The target is a DUF721 domain-containing protein from Bacteroidota.

Target sequence: MAKRPNLRDMGDVMQQITGHLKDRPGFHLAACNQALHQLLGEGNHAGIRKVHLRDNTLVLYLKSDALRHELSMQKTHLLVAINESLDGVMTLEGVELK

Starting binder: DELSEEEKKEIIEKFIKYFNFLMGIVLNLMDEVEKIEDSKEKEEIKELIREALVVMKEFFPEIVKVFDDPGSEIMKKLRAATKEVEDEFAEMYQ

Folding the sequences together gives this model.
Amino acid sequence: MAKRPNLRDMGDVMQQITGHLKDRPGFHLAACNQALHQLLGEGNHAGIRKVHLRDNTLVLYLKSDALRHELSMQKTHLLVAINESLDGVMTLEGVELK
Amino acid sequence: DELSEEEKKEIIEKFIKYFNFLMGIVLNLMDEVEKIEDSKEKEEIKELIREALVVMKEFFPEIVKVFDDPGSEIMKKLRAATKEVEDEFAEMYQ
């Protein structure tokens, strides 16, 4: 690190840490899965059968219609919260529930 | 440009949250990599883990240089987070 980071802009610090990893698709998907785990907690995260990243859209395949309905009612909040966790790594344009 | 003690604490807490998020990604990858059957895919994910650990291990000393209050509770938390990374790095790179 040639310059001292601006610690008030932690998104830039995250980008410095992960800069050479950004072109690795597995890293972005792992980051999305970690953000989901933190946001939903263990119980609801266990209700996700599969996570797929298509372009900048996160696709969640859910084990039950009940969880799918619950998440669909808060879909915009879900997208915003996930993007807050992903600050400095990537930005999602949308979330799809299947 | 002088940061108050409260501003320093807030910055370090945000950094610790970000670093713990990154460590969560790495630990998740480590748990999943041994389940991968394809040897080429497995090795690619292992290399990603190694690269992430190296970056994390080398970044912490630069943050510590910004803050020179080694006895503070927030600096103790930062050093604990770096120790977790150093332990994983040592295991990976024996």
């Amino acid at each position: 690190m040639a310059k001292r980071p601006n610690l008030r802009d932690m998104g830039d610090v995250m980008q410095q840490i992960t800069g050479h990893l950004k072109d690795r698709p597995g890293f972005h998907l792992a980051a999305c899965n970690q953000a989901l785990h933190q946001l939903l907690g263990e119980g609801n995260h266990a209700g996700i059968r599969k996570v797929h990243l298509r372009d900048n859209t996160l696709v969640l395949y859910l084990k039950s219609d009940a969880l799918r309905h619950e998440l669909s009612m808060q879909k915009t909040h879900l997208l915003v919260a996930i993007n807050e966790s992903l600050d400095g790594v990537m930005t999602l344009e949308g979330v799809e529930l299947k | 440009d002088e940061l108050s003690e409260e501003e320093k604490k807030e910055i370090i807490e945000k950094f610790i949250k970000y670093f713990n998020f990154l460590m969560g990604i790495v630990l998740n990858l480590m748990d999943e990599v041994e389940k991968i059957e394809d040897s080429k895919e497995k090795e690619e994910i292992k290399e990603l883990i190694r690269e992430a650990l190296v970056v994390m291990k080398e970044f912490f000393p630069e943050i510590v240089k910004v803050f020179d209050d080694p006895g503070s509770e927030i600096m103790k938390k930062l050093r604990a987070a770096t120790k977790e990374v150093e332990d994983e790095f040592a295991e990976m790179y024996q």

Every statement about binding here rests on a computed assessment of a predicted structure, so neither the structures nor the outcomes are measurements.

The first variant puts asparagine in place of Leu29 and glutamate in place of Leu48. In the binder's first helix, Leu29 touches target Ala30; in its second, Leu48 lies against target Leu21, Arg24 and Phe27. Predicted affinity falls, and the starting design remains the current lead. The variant cannot be placed reliably on the target. Polar groups probably suit these largely nonpolar contacts poorly, though neither swap can be blamed alone.

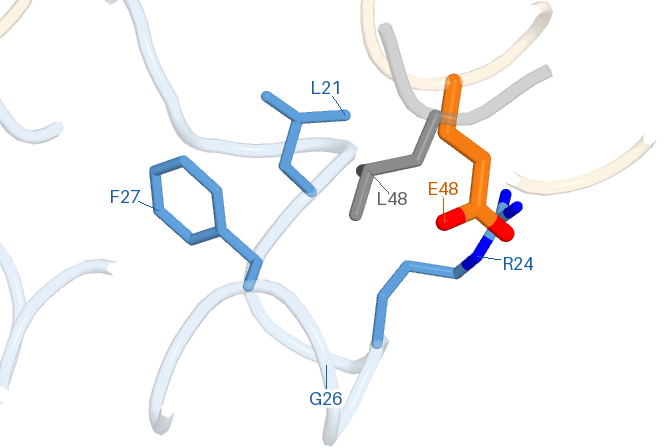
Glutamate in place of Leu48, overlaid on the earlier pose near target Leu21, Arg24 and Phe27, with the old side chain gray, the new one orange and target residues blue. Throughout, dashed lines are the polar contacts of just the one model drawn; the text goes by what most predictions agree on, which may be fewer bonds.

Next comes threonine in place of Phe21, a first-helix residue whose ring contacts target Ala31, Gln34, Ala35, Gln38 and Ser85. The swap lowers predicted affinity. No dependable pose emerges, but threonine is probably too small to cover the surface that the ring spans.

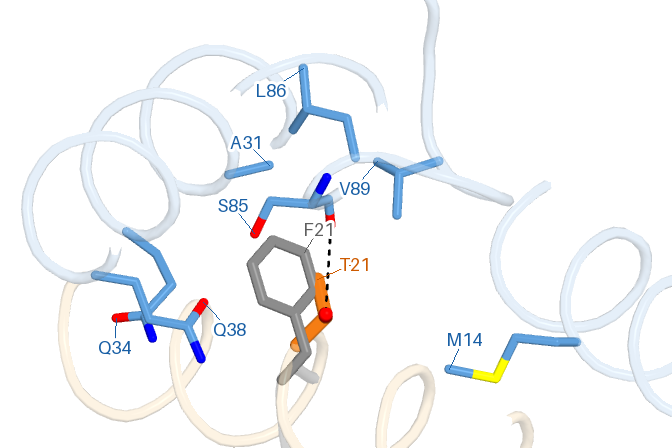
Threonine in place of Phe21, with target residues including Ala31, Gln34, Gln38 and Ser85.

Methionine in place of Val55 alters a second-helix contact with target Ile17 and His20. Predicted affinity falls. The modelled complex is too uncertain to show new contacts; a long, flexible side chain may fit badly where compact valine sits.

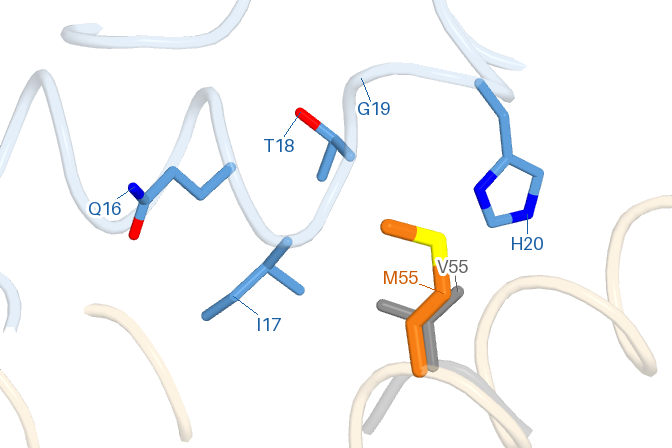
Methionine in place of Val55, overlaid on the earlier pose beside target Ile17 and His20.

Aspartate in place of Lys14 reverses the charge of a first-helix residue that rests against target Met10. Predicted affinity rises, and this variant becomes the current lead. Asp14 still touches that methionine, while binder Val55 loses contact with target His20. The contacts do not explain the gain, although a negative charge might be more welcome near the basic residues at the start of the target chain.

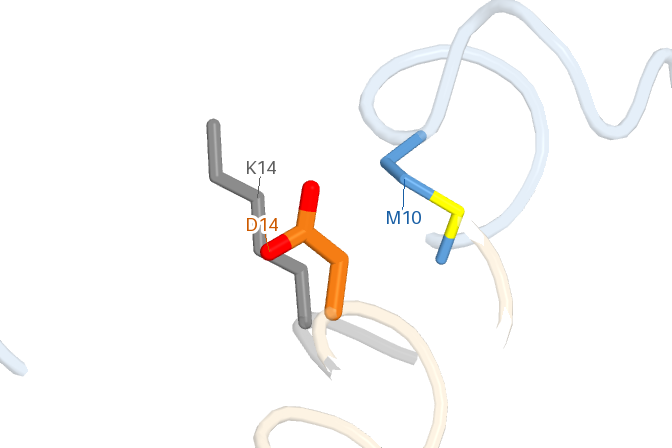
Aspartate in place of Lys14, beside target Met10.

The next variant has phenylalanine in place of Leu3 and glutamine in place of Glu10. Leu3, in the binder's opening loop, touches target Arg8; Glu10, in the first helix, has no consistent partner on the target. Predicted affinity rises, so both swaps join the current lead. Phe3 reaches target Leu7 as well as Arg8, and Gln10 stays out of contact. Elsewhere, binder Glu62 loses a salt bridge to target Arg4, and binder Val66 leaves target Leu7. The ring's broader coverage of the target loop is a plausible cause, but the two swaps are not tested separately.

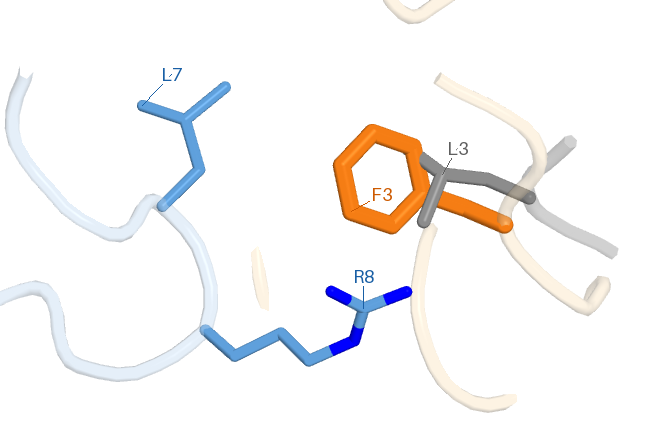
Phenylalanine in place of Leu3, with target Leu7 and Arg8.

Lysine in place of Phe21 comes together with phenylalanine in place of Ile25, one helical turn away. Phe21 covers target Ala31, Gln34, Ala35, Gln38, Ser85 and Leu86, while Ile25 meets target Phe27, Ala30, Ala31 and Gln34. Predicted affinity falls sharply, and neither swap is kept. There is no trustworthy pose to inspect. Burying a charge, crowding in a large ring, or both could be responsible.

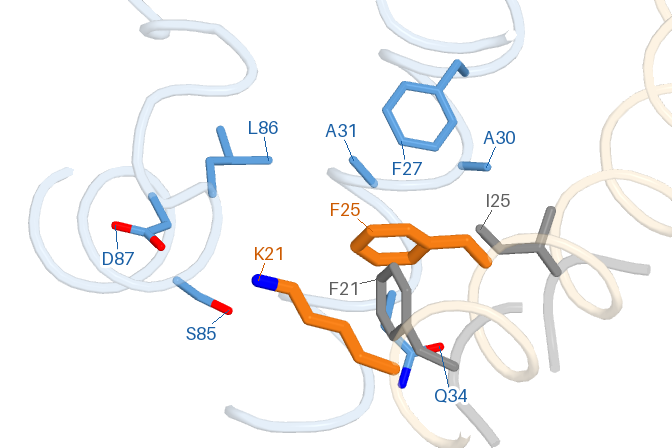
Lysine in place of Phe21 and phenylalanine in place of Ile25, with target Phe27, Ala30, Ala31, Gln34 and Ser85.

Leucine in place of Ile25 changes the shape, but not the size, of the side chain facing target Phe27, Ala30, Ala31 and Gln34. The result is a large fall in predicted affinity. Leu25 keeps these partners except Gln34, but the binder shifts. Its Asn20, Leu29 and Met56 gain contacts with target Gln34, Phe27 and Met10 respectively, while its opening loop lets go of target Leu7 and Arg8. Isoleucine's branching close to the backbone may help seat the whole helix, so hydrophobicity alone seems insufficient.

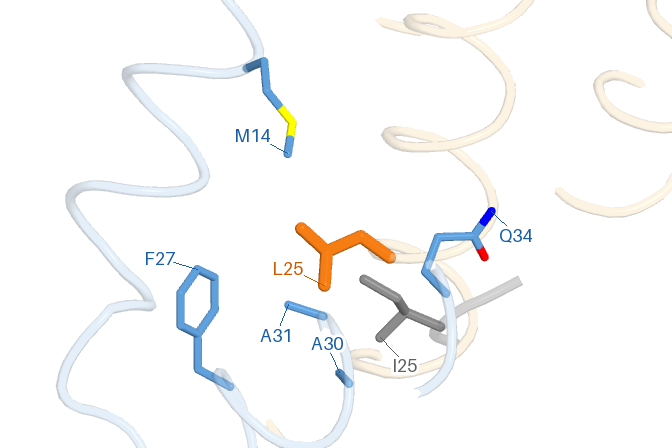
Leucine in place of Ile25, among target Phe27, Ala30, Ala31 and Gln34.

Another variant carries alanine in place of Gly24 and asparagine in place of Leu48. Gly24, in the first helix, only grazes target Gln34, whereas Leu48 contacts target Leu21, Arg24 and Phe27. Predicted affinity falls steeply, and the binder's placement becomes uncertain. Both polar replacements of Leu48 accompany losses, which suggests that the site prefers a nonpolar side chain. Each comes with another swap, however, and here alanine's added methyl group could also crowd the interface.

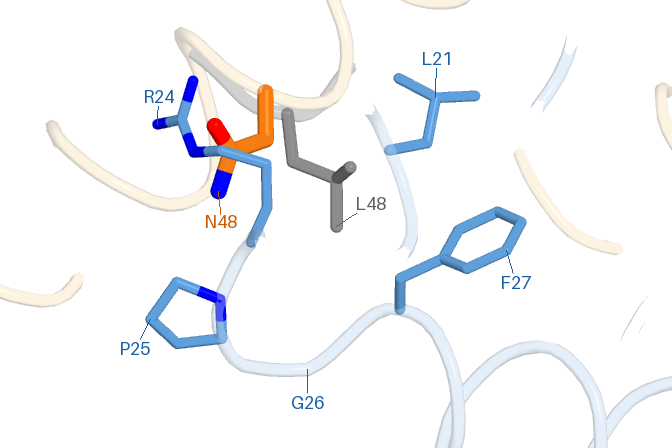
Asparagine in place of Leu48, overlaid on the earlier pose near target Leu21, Arg24 and Phe27.

With methionine in place of Ile25, an unbranched side chain takes over the position facing target Phe27, Ala30, Ala31 and Gln34. Predicted affinity falls far below that of the current lead. No reliable arrangement is found, but the outcome agrees with the leucine result: this site appears to favor isoleucine's particular shape.

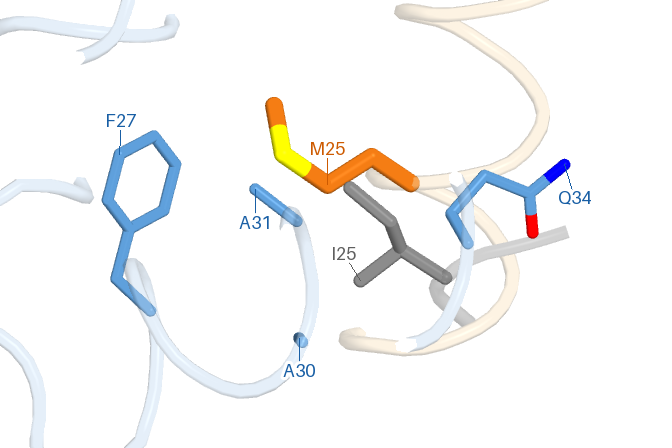
Methionine in place of Ile25, with target Phe27, Ala30, Ala31 and Gln34.

Threonine in place of Leu22 changes a first-helix residue that touches target Thr18 in the current lead. Predicted affinity falls a long way. Thr22 contacts target Met14 instead, and the binder moves: its Asn28 meets target Ala30 and Asn33, and its Leu29 meets target Leu21, while its Glu2, Phe3 and Glu7 all lose target Arg8. A shorter, more polar side chain may fail to support the helix in its former position.

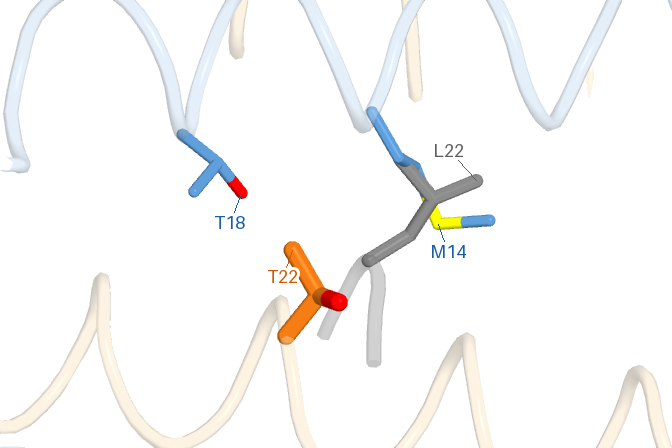
Threonine in place of Leu22 near target Met14 and Thr18, with the old binder overlaid on the new pose.

Aspartate in place of Gly71 affects a binder loop position with no lasting target contact. Predicted affinity rises, and the swap is carried forward. Asp71 has no steady partner either. Elsewhere, binder Val55 gains target Leu21, binder Glu62 gains target Pro5, and binder Lys65 approaches the like-charged target Arg4. Binder Ile25 and Leu48 lose target Phe27 and Leu21 respectively. These changes give no clear explanation; an indirect effect of charge or loop flexibility is possible.

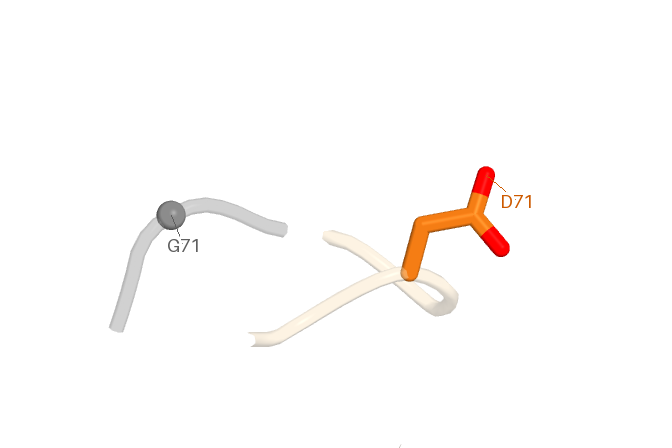
Aspartate in place of Gly71, with the old binder overlaid on the new pose and no target residue near enough to draw.

In the second helix, lysine in place of Glu41 is paired with isoleucine in place of Glu62. Glu41 has no regular target contact, and Glu62 touches target Pro5. The pair raises predicted affinity and enters the current lead. Lys41 remains unengaged, Ile62 brushes target Pro5, Leu7, Val13 and Ile17, and binder Phe59 gains target Met10. Removing a charge from this nonpolar neighborhood may help, although the contacts of Ile62 are faint and Lys41 could contribute.

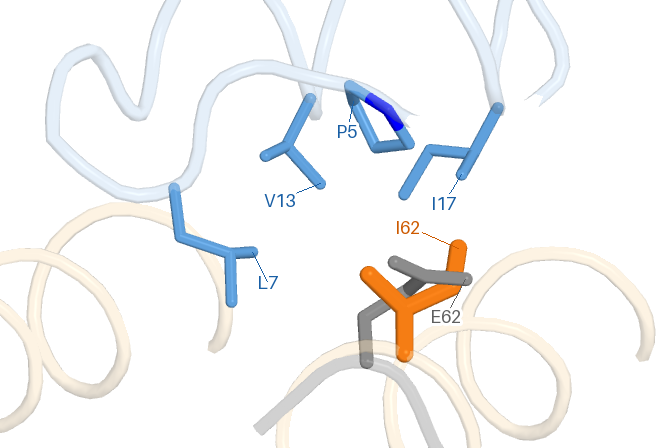
Isoleucine in place of Glu62, with target Pro5, Leu7, Val13 and Ile17.

Tyrosine in place of Leu22 enlarges a side chain that now rests on target Met14. Predicted affinity falls sharply. Tyr22 reaches target Met14, Thr18, Leu21 and Phe27, and binder Ile62 settles against target Ile17. However, binder Ile11, Phe21 and Glu51 lose their packing against target Arg8, Ala31 and Arg24 respectively. The ring seems to gain local contacts at the expense of the wider fit. Together with the threonine result, this suggests a site suited to a medium-sized nonpolar residue.

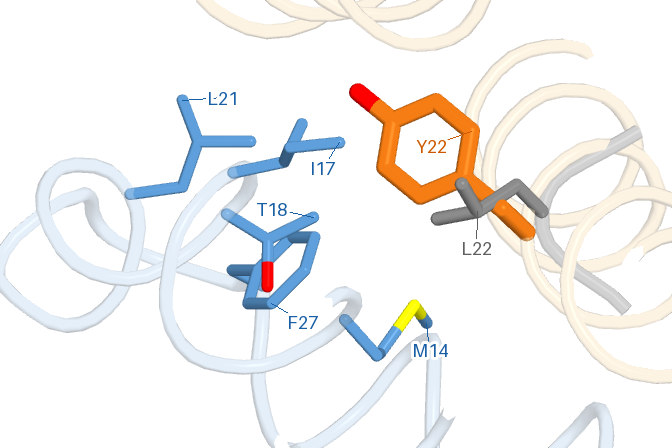
Tyrosine in place of Leu22, among target Met14, Thr18, Leu21 and Phe27.

Aspartate in place of Glu51 shortens a second-helix side chain that lies against target Leu21 and Arg24 and forms a salt bridge with the latter. Predicted affinity is essentially unchanged, and the current lead keeps glutamate. Asp51 retains the leucine contact and the salt bridge but no longer packs against the arginine, while binder Asp1 gains a salt bridge to target Arg4. Either acid appears able to supply the charge pairing at position 51.

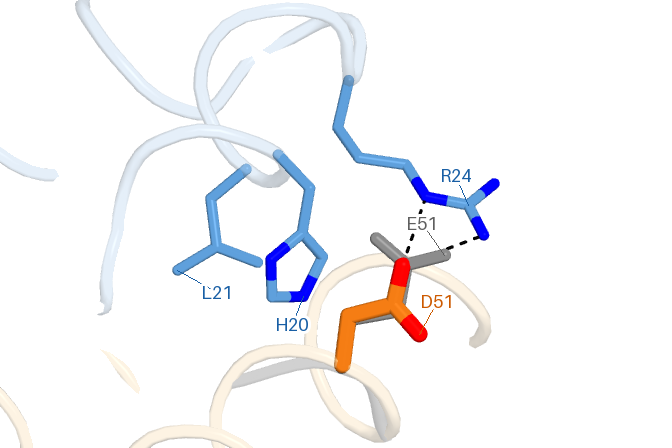
Aspartate in place of Glu51, beside target His20, Leu21 and Arg24.

Aspartate in place of Glu51 then appears with proline in place of Ser39. Glu51 has the same target partners, Leu21 and Arg24, while Ser39, early in the second helix, has no steady one. Predicted affinity falls. Asp51 keeps only the salt bridge, and binder Ile11 and Phe59 lose target Leu7 and Met10 respectively. Since aspartate alone makes little difference, the proline or the combination is the likely cause, perhaps through altered backbone geometry.

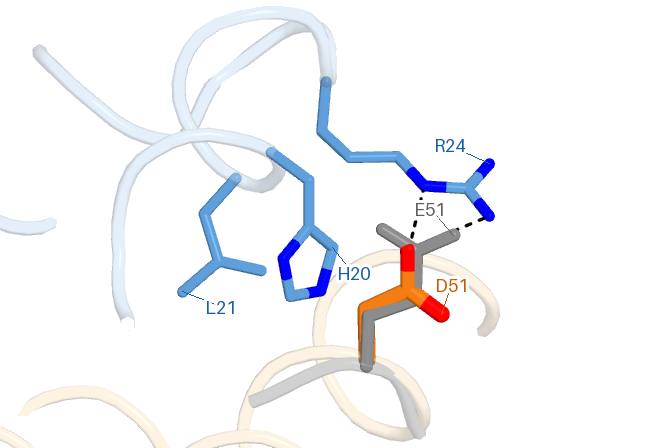
Aspartate in place of Glu51 in the paired variant, with target His20, Leu21 and Arg24.

Leucine in place of Val64 and aspartate in place of Ala90 modify the second and third helices, at positions without persistent target contacts. Predicted affinity holds about level, and the current lead stays as it is. Neither new side chain engages the target, which probably explains why the pair is tolerated.

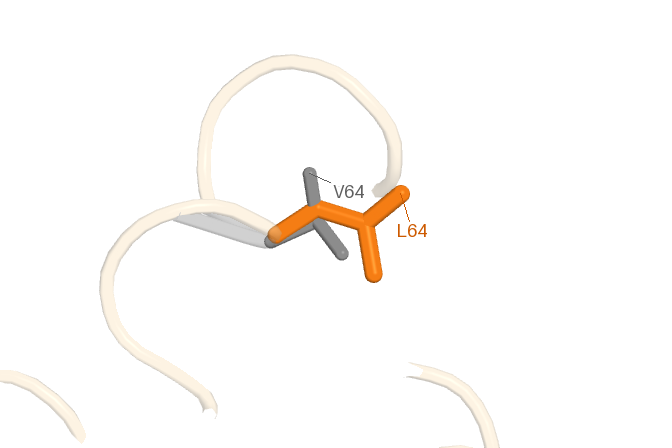
Leucine in place of Val64, with no target residue close enough to show.

Serine in place of Asp14 is combined with proline in place of Leu29. These first-helix residues touch target Met10 and Ala30 respectively. Predicted affinity falls heavily, and the variant is set aside. Ser14 keeps its contact, but Pro29 has no stable partner. Binder Ile11 and Glu51 lose target Leu7 and Leu21 respectively, while binder Glu58 gains target Ile17. Proline cannot donate a backbone hydrogen bond and may distort the helix, though losing the charge of Asp14 could also matter.

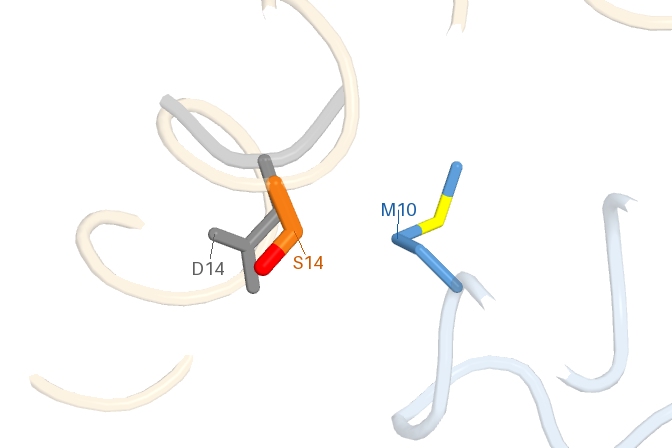
Serine in place of Asp14, beside target Met10.

The best design overall is the current lead, which carries Phe3, Gln10, Asp14, Lys41, Ile62 and Asp71. Its predicted affinity is far above that of the starting binder, and its interface is modelled with confidence.

Final binder: DEFSEEEKKQIIEDFIKYFNFLMGIVLNLMDEVEKIEDSKKKEEIKELIREALVVMKEFFPIIVKVFDDPDSEIMKKLRAATKEVEDEFAEMYQ

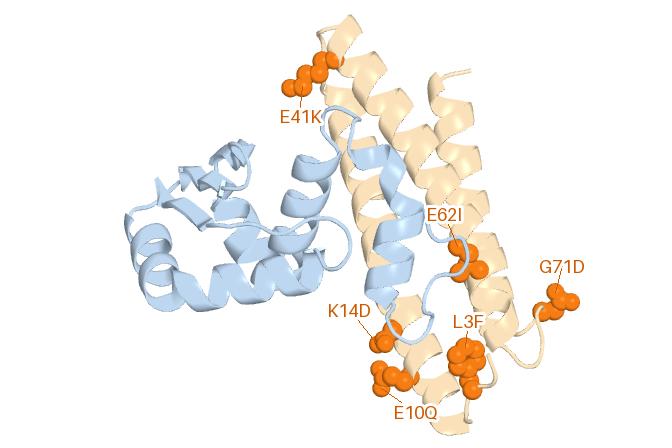
The whole final complex, with the target pale blue, the binder pale orange and side chains that differ from the start as orange spheres.

The predictions favor a binder whose first helix presents closely fitted nonpolar side chains. That means a broad ring at position 21 against target Ala31, Gln34, Ala35, Gln38 and Ser85, leucine at 22 against target Met14, and isoleucine at 25 against target Ala30, Ala31 and Gln34. Binder Tyr18 and Asn28 add hydrogen bonds to target Asp87 and Gln34 respectively, though neither is varied. On the second helix, compact Val55 and aromatic Phe59 cover the region around target Ile17, and either acid at 51 pairs with target Arg24.

Paired swaps give less certain support to leucines at binder positions 29 and 48, phenylalanine at 3 against target Leu7 and Arg8, and a nonpolar residue at 62. Aspartates at binder positions 14 and 71 each raise predicted affinity, for reasons the contacts leave open. The predictions disfavor polar replacements in the binder's nonpolar face, bulkier residues at 22 or 55, even conservative changes at 25, and probably prolines in the two contacting helices.